# Substitutions in a minibinder against a sesame gag domain protein

The target was a retrotransposon gag domain-containing protein from Sesamum, possibly a single domain of it.

Target sequence: MIFLKEFADKYTPPIFRNRKKVEFLELKQNELYVAEYELQFVQLTKYAPKEVSIDELRRDKFERGLRLKIREKIAIKPSSYGALMEVTLRAEETSLERSSTEAK

Starting binder: SEELIRALAEAADLVRDPEFSETKGAYQRQIARARSIEDAWRYARVFFELIELLSEDTSERFNRVMERIRRLLEEEARR

All structures and binding changes described here were computational predictions, not observations.

## 1. L54I

The first candidate carried L54I in binder helix 3, where leucine rested against target V42. Under this variant, the predicted interaction was essentially unaffected, and the starting design remained the current lead. Isoleucine kept the V42 contact, suggesting that either hydrophobic isomer suited the spot. Elsewhere, binder Q30 gained a hydrogen bond to target E93.

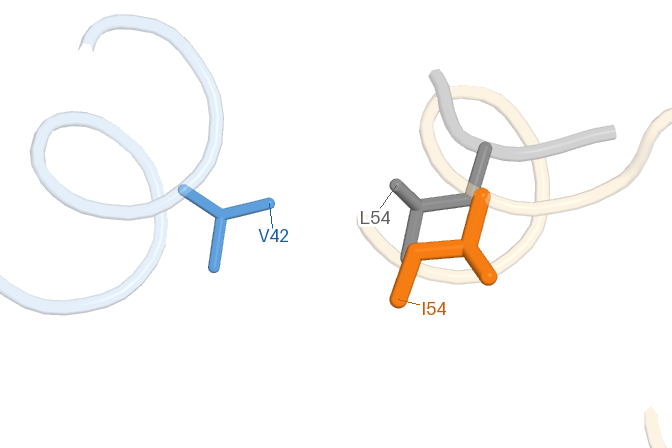
L54I beside target V42, with the old side chain in gray, the new one in orange and target residues in blue. In every panel, a dashed line is a polar contact in that particular model; the text counts only contacts that most of the models share.

## 2. Y27R

Y27, in binder helix 2, lay against target A35, E38 and L89 and hydrogen-bonded to E38. Binding was modelled for Y27R, which hurt it badly, and the substitution was dropped. No reliable bound arrangement emerged. Arginine can pair with glutamate, but it probably could not replace the ring's broad contact with the nonpolar neighbours.

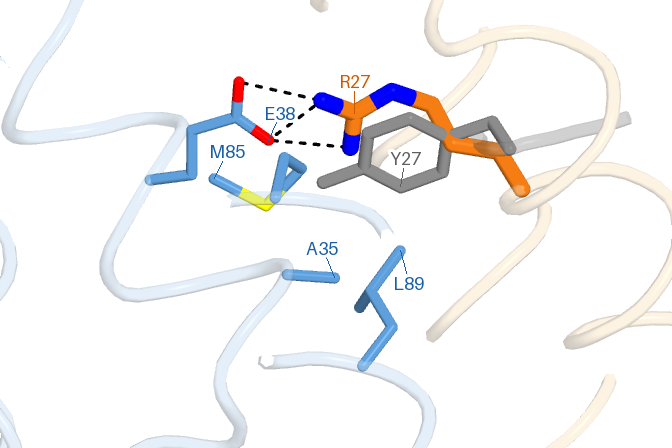
Y27R with target A35, E38, M85 and L89.

## 3. L53M

L53M altered a leucine in binder helix 3 that touched target V42 and Q43. With it in place, the target was predicted to be engaged about as well as by the current lead, which stayed. Methionine reached both residues, and binder E19 added packing against target R58. A flexible hydrophobic chain apparently stood in adequately for leucine.

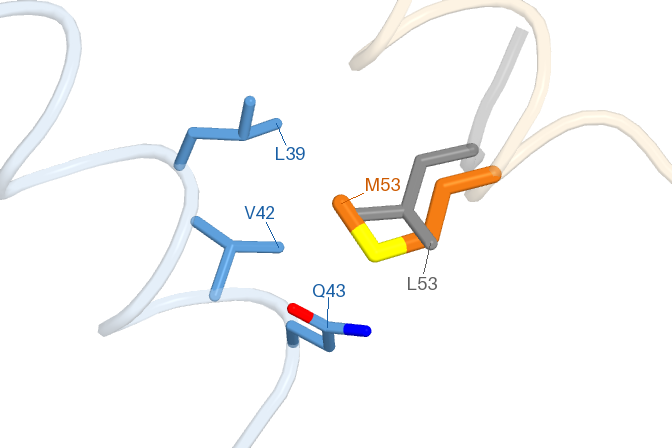
L53M with target L39, V42 and Q43.

## 4. Q30L

Q30, in binder helix 2, leaned on target L89. Q30L gave a much worse predicted binder and was discarded. The complex could not be modelled with confidence. Although leucine might seem a natural partner for L89, target R90 and E93 were also close, and a purely nonpolar side chain may have suited those charges poorly.

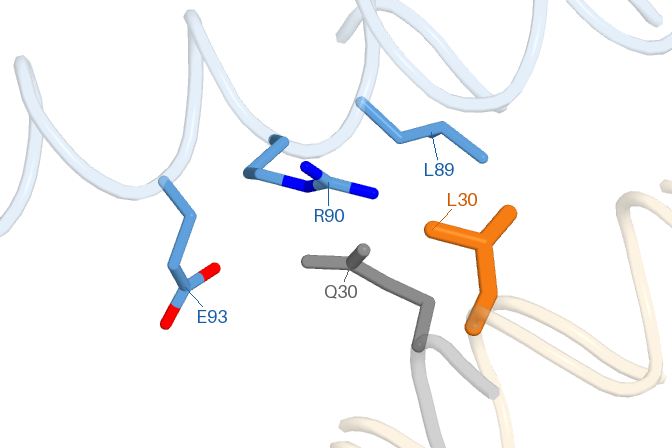
Q30L, laid onto the earlier design's pose, with target L89, R90 and E93.

## 5. L53I

L53I placed isoleucine where the binder's leucine met target V42 and Q43. The computed interaction was about the same under this variant, so the current lead stood. Isoleucine kept Q43 but lost V42, while binder R42 gained a hydrogen bond to target Y33. Contact with V42 from this position was apparently dispensable in this design.

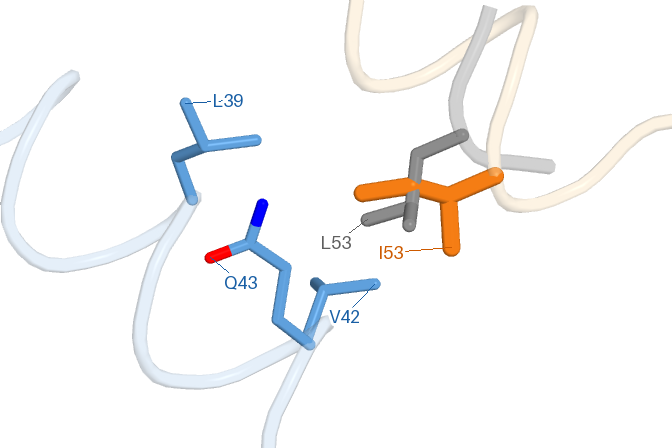
L53I with target L39, V42 and Q43.

## 6. R42F

R42, in binder helix 3, lay against Y33 in a target loop. Binding was modelled for R42F, which neither helped nor hurt appreciably and was not kept. Phenylalanine touched target Y33, A35 and E36, and binder V46 and L50 picked up target L39 and E38, respectively. The wider contact brought no clear predicted gain, perhaps because it only offset the loss of a positive charge near an acidic surface.

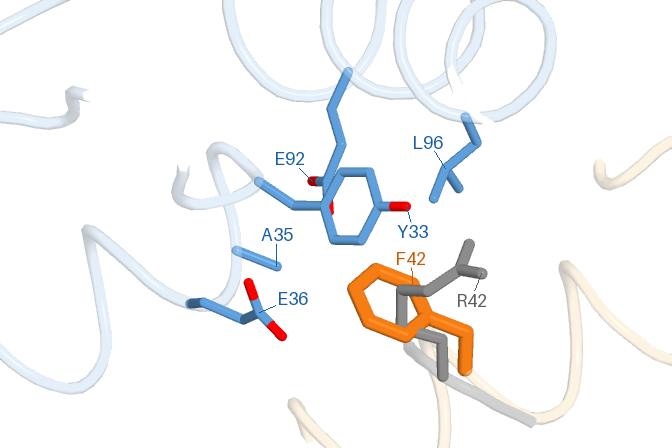
R42F with target Y33, A35, E36, E92 and L96.

## 7. R33Q

R33, in binder helix 2, formed a salt bridge with target E86 and also pressed against the like-charged target R90. With R33Q in place, predicted engagement was worse than for the current lead, which was retained. Glutamine made no lasting contact with the target. The lost bridge and packing probably outweighed any relief from repulsion.

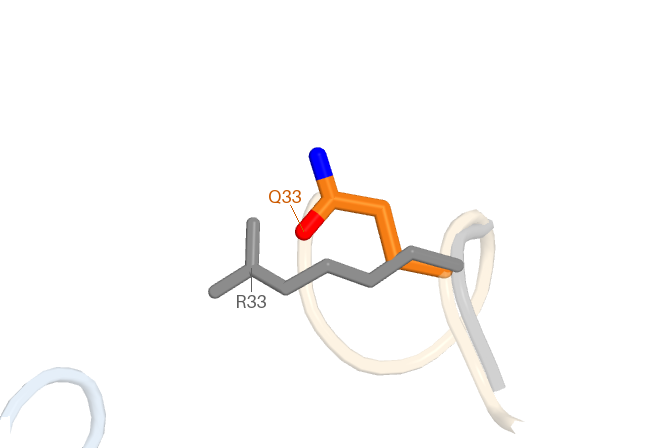
R33Q, with the old binder laid onto the new pose and no target residue near enough to be drawn.

## 8. A26F

The small A26, in binder helix 2, sat against target E86. A26F produced a far worse predicted binder and was set aside. The model found no dependable placement on the target. Alanine's methyl group lay close to the target helix, and a phenyl ring likely needed more room than was available.

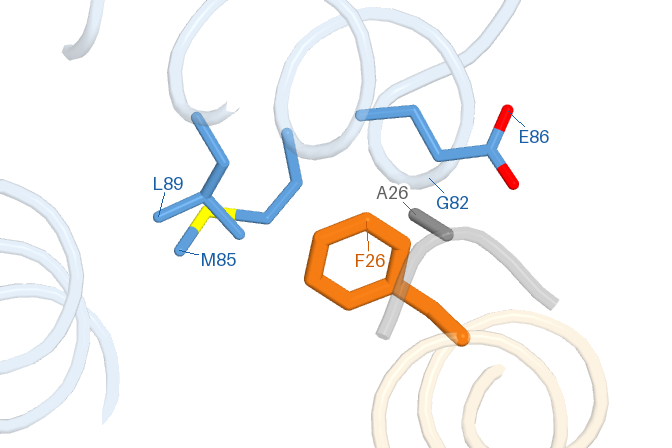
A26F with target G82, M85, E86 and L89.

## 9. R29H

R29H replaced an arginine in binder helix 2 that formed a salt bridge with target E86. Under this variant, the predicted interaction was disfavoured, and the current lead was unchanged. Histidine still reached E86, but through a hydrogen bond. Being shorter and mostly neutral, it probably offered less to the carboxylate than arginine had.

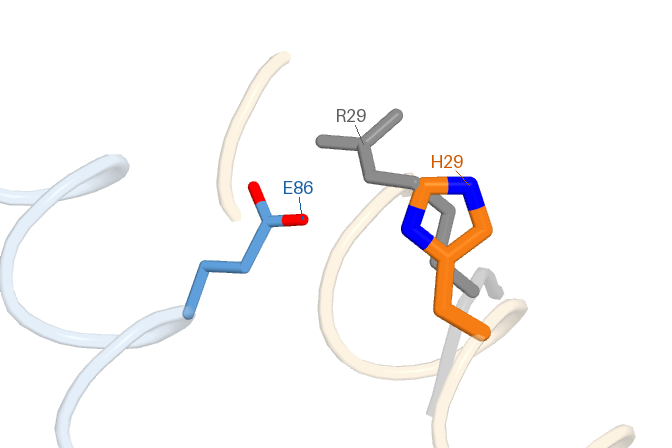
R29H with target E86.

## 10. A26Y

A26Y substituted tyrosine for the binder alanine that touched target E86. Modelled binding suffered greatly, and the candidate was rejected. As with phenylalanine, no trustworthy complex was obtained. Adding a hydroxyl did not rescue the ring, which pointed to bulk as the shared problem.

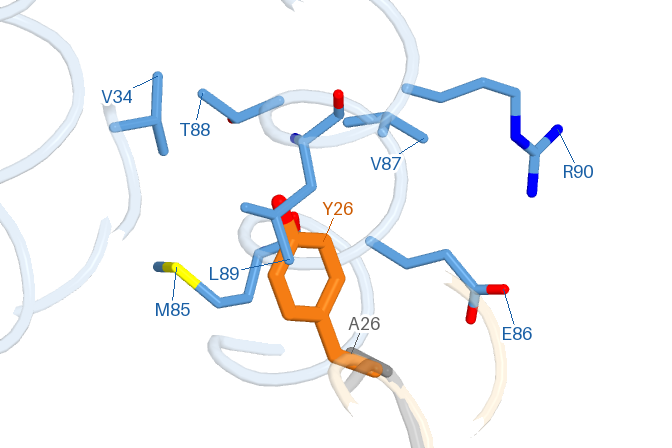
A26Y, laid onto the earlier design's pose, with nearby target residues including M85, E86, L89 and R90.

## 11. A26V

A26V put valine at the same binder position, where alanine met target E86. The target was predicted to be engaged better than before, and this candidate became the current lead. Valine kept E86 and also reached target G82. Binder R42 gained a hydrogen bond to target Y33, while binder Y27 lost contact with target L89. Valine plausibly filled a small space that could not accommodate a ring.

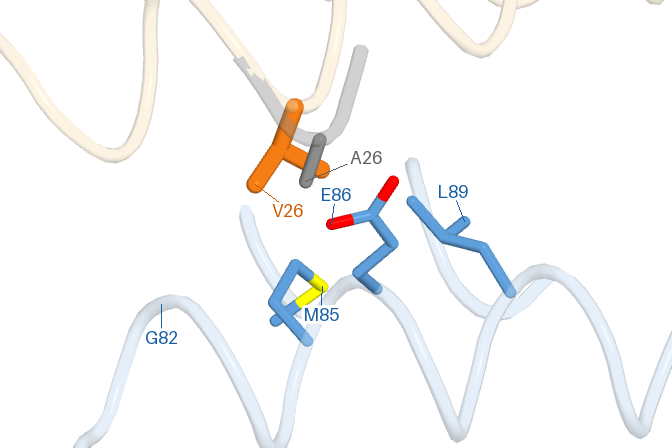
A26V with target G82, M85, E86 and L89.

## 12. E22Q

In the current lead, E22 of binder helix 2 touched target G82 and hydrogen-bonded to target S80 and the backbone of A83. E22Q yielded a better predicted binder and was carried forward alongside A26V.

Glutamine hydrogen-bonded instead to target D55 and the backbone of Y81 and G82. Binder T23 settled against target Y81 and M85, binder E19 packed against target R58, and binder D39 no longer sat near the like-charged target E93. A neutral amide, able to donate as well as accept hydrogen bonds, probably suited the neighbourhood of D55 better than a carboxylate.

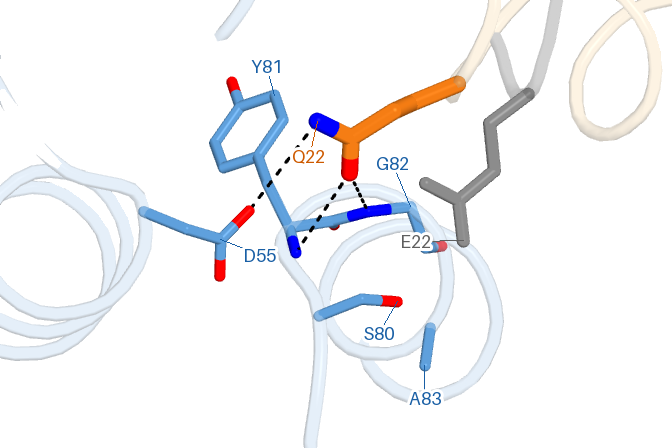
E22Q with target D55, S80, Y81, G82 and A83.

## 13. L53Y

L53Y introduced tyrosine where binder L53 contacted target V42 and Q43. The computed interaction was strongly disfavoured, so the substitution went no further. The binder's position on the target became uncertain. Given that methionine and isoleucine had been tolerated, the large, rigid ring was the likely difficulty.

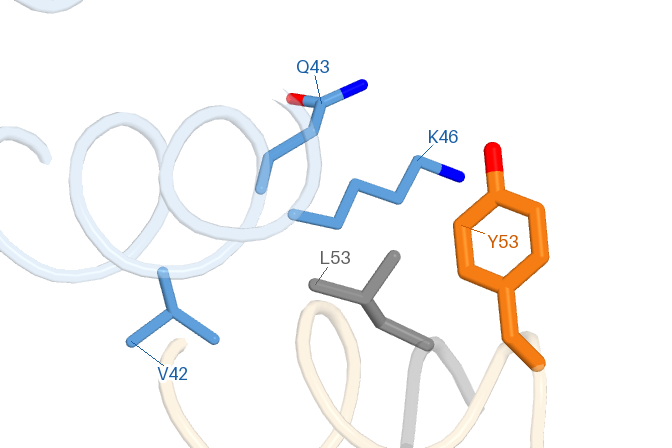
L53Y, laid onto the earlier design's pose, with target V42, Q43 and K46.

## 14. L50I

L50, in binder helix 3, nestled against target L39 and V42. Binding was modelled for L50I, which hurt it severely, leaving the current lead in place. Isoleucine only grazed target E38 and L39. Binder T23 also lost target M85, and binder R42 lost its hydrogen bond to target Y33. Branching closer to the backbone probably spoiled the fit to this hydrophobic patch.

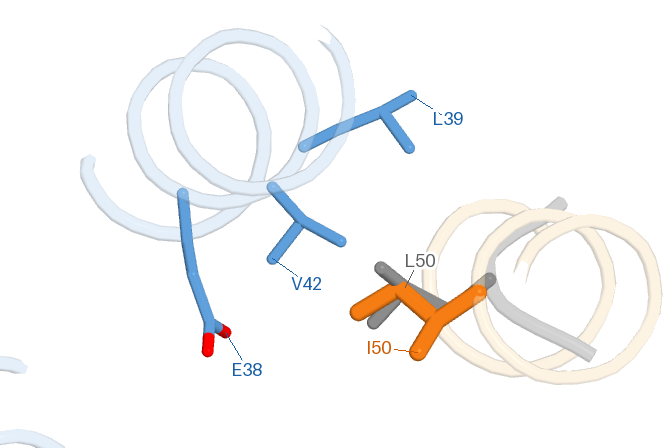
L50I with target E38, L39 and V42.

## 15. L53V

L53V shortened the binder side chain that spanned target V42 and Q43. With it in place, predicted engagement fell below that of the current lead, and it was not adopted. Valine touched only Q43. Isoleucine had also lost V42, without penalty in an earlier design, so that contact alone did not explain the result. Valine's smaller hydrophobic surface may have mattered.

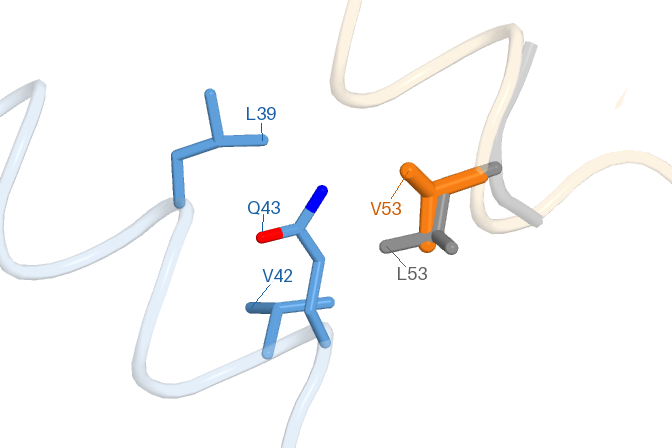
L53V with target L39, V42 and Q43.

## 16. Q30W

Q30W put tryptophan in place of the binder glutamine resting on target L89. This made a much worse predicted binder, which was discarded. No convincing docked structure resulted. The bulky, largely nonpolar indole probably fitted poorly among the charged residues surrounding L89.

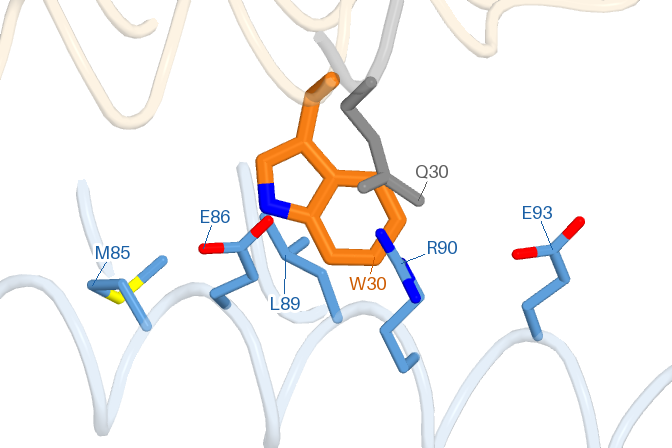
Q30W, laid onto the earlier design's pose, with target M85, E86, L89, R90 and E93.

## 17. Q30H

Q30H brought histidine to the same binder position, where glutamine touched target L89. Under this variant, the predicted interaction was favoured, and the candidate became the current lead, retaining A26V and E22Q.

Histidine packed against target L89 and R90 and hydrogen-bonded to target E86 and E93, while binder Y27 gained contact with target M85. The compact, polar ring seemed to serve both the nonpolar and the acidic neighbours, which neither leucine nor tryptophan was as well equipped to do.

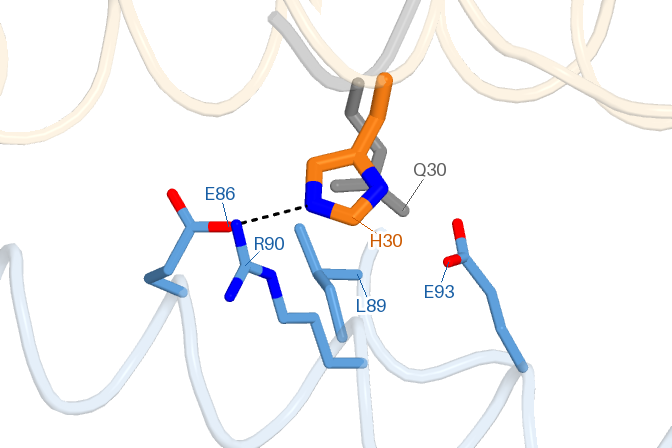
Q30H with target E86, L89, R90 and E93.

## 18. L53V

L53V was now applied to the design carrying H30, again replacing the binder leucine on target V42 and Q43. It hurt modelled binding heavily and was not kept. Valine once more touched only Q43, and binder Y27 lost target M85. The larger penalty might have reflected a disturbance reaching helix 2, though the contacts did not establish this.

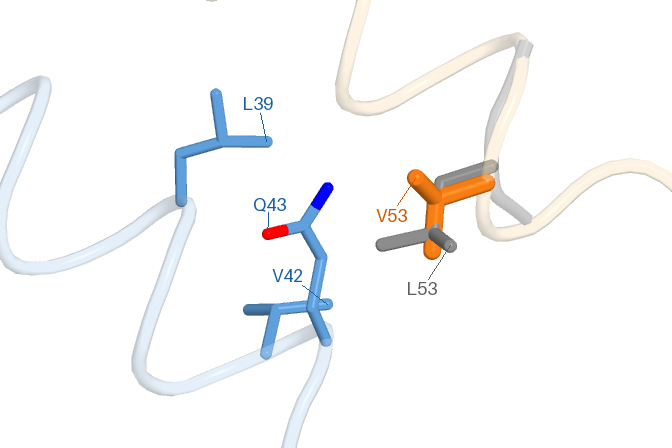
L53V in the H30 design, with target L39, V42 and Q43.

## 19. R29E

R29E reversed the charge of the binder residue paired with target E86. The target was predicted to be engaged far worse than by the current lead, which stayed.

Glutamate formed a salt bridge with target R90, and binder Q22 gained packing on target G82. However, binder H30 and Y43 lost their hydrogen bonds to target E86 and E93, respectively, and binder Y27 lost target M85. Together with R29H, this suggested that a positive charge facing E86 supported the surrounding network.

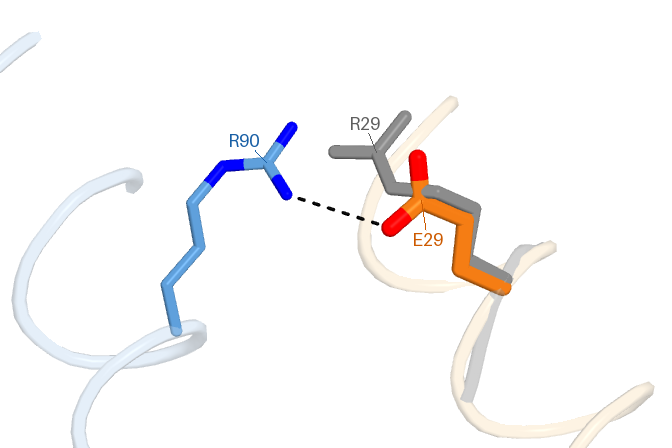
R29E, with the old binder laid onto the new pose, beside target R90.

## The final design

The best design combined E22Q, A26V and Q30H. It was predicted to bind far better than the starting design, with a confidently modelled interface.

Final binder: SEELIRALAEAADLVRDPEFSQTKGVYQRHIARARSIEDAWRYARVFFELIELLSEDTSERFNRVMERIRRLLEEEARR

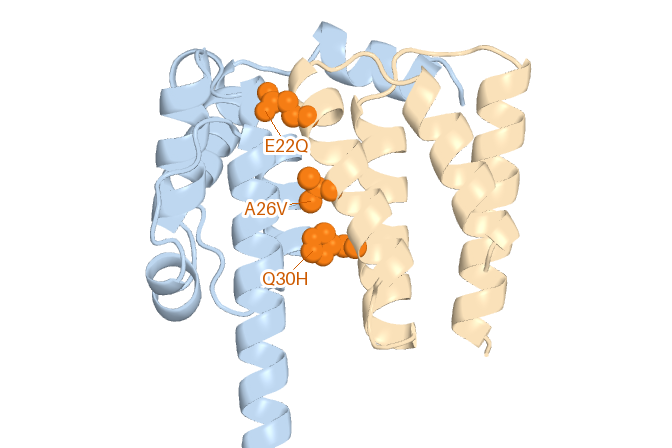
The whole final complex, with the target in pale blue, the binder in pale orange and the side chains that differ from the start as orange spheres.

## What the predictions favoured

On binder helix 2, the predictions favoured a neutral amide at position 22 for the backbone of target Y81 and G82, and valine at 26 against target M85 and E86. Tyrosine at 27 supplied packing and a hydrogen bond to target E38. Arginine at 29 paired with target E86, while histidine at 30 linked target E86 and E93 across L89. Arginine was also preferred to glutamine at binder position 33, although its salt bridge was absent from the final model.

On binder helix 3, the predictions favoured medium-sized aliphatic side chains against target L39, V42 and Q43. Position 50 preferred leucine to isoleucine, whereas in the starting design 53 tolerated methionine or isoleucine and 54 tolerated isoleucine. Binder E19, R35 and R45 formed salt bridges with target R58, E97 and E36, respectively, but their importance was untested.

The binder changes to avoid, by these predictions, were aromatic rings at 26, arginine at 27, loss or reversal of the charge at 29, leucine or tryptophan at 30, and tyrosine or valine at 53.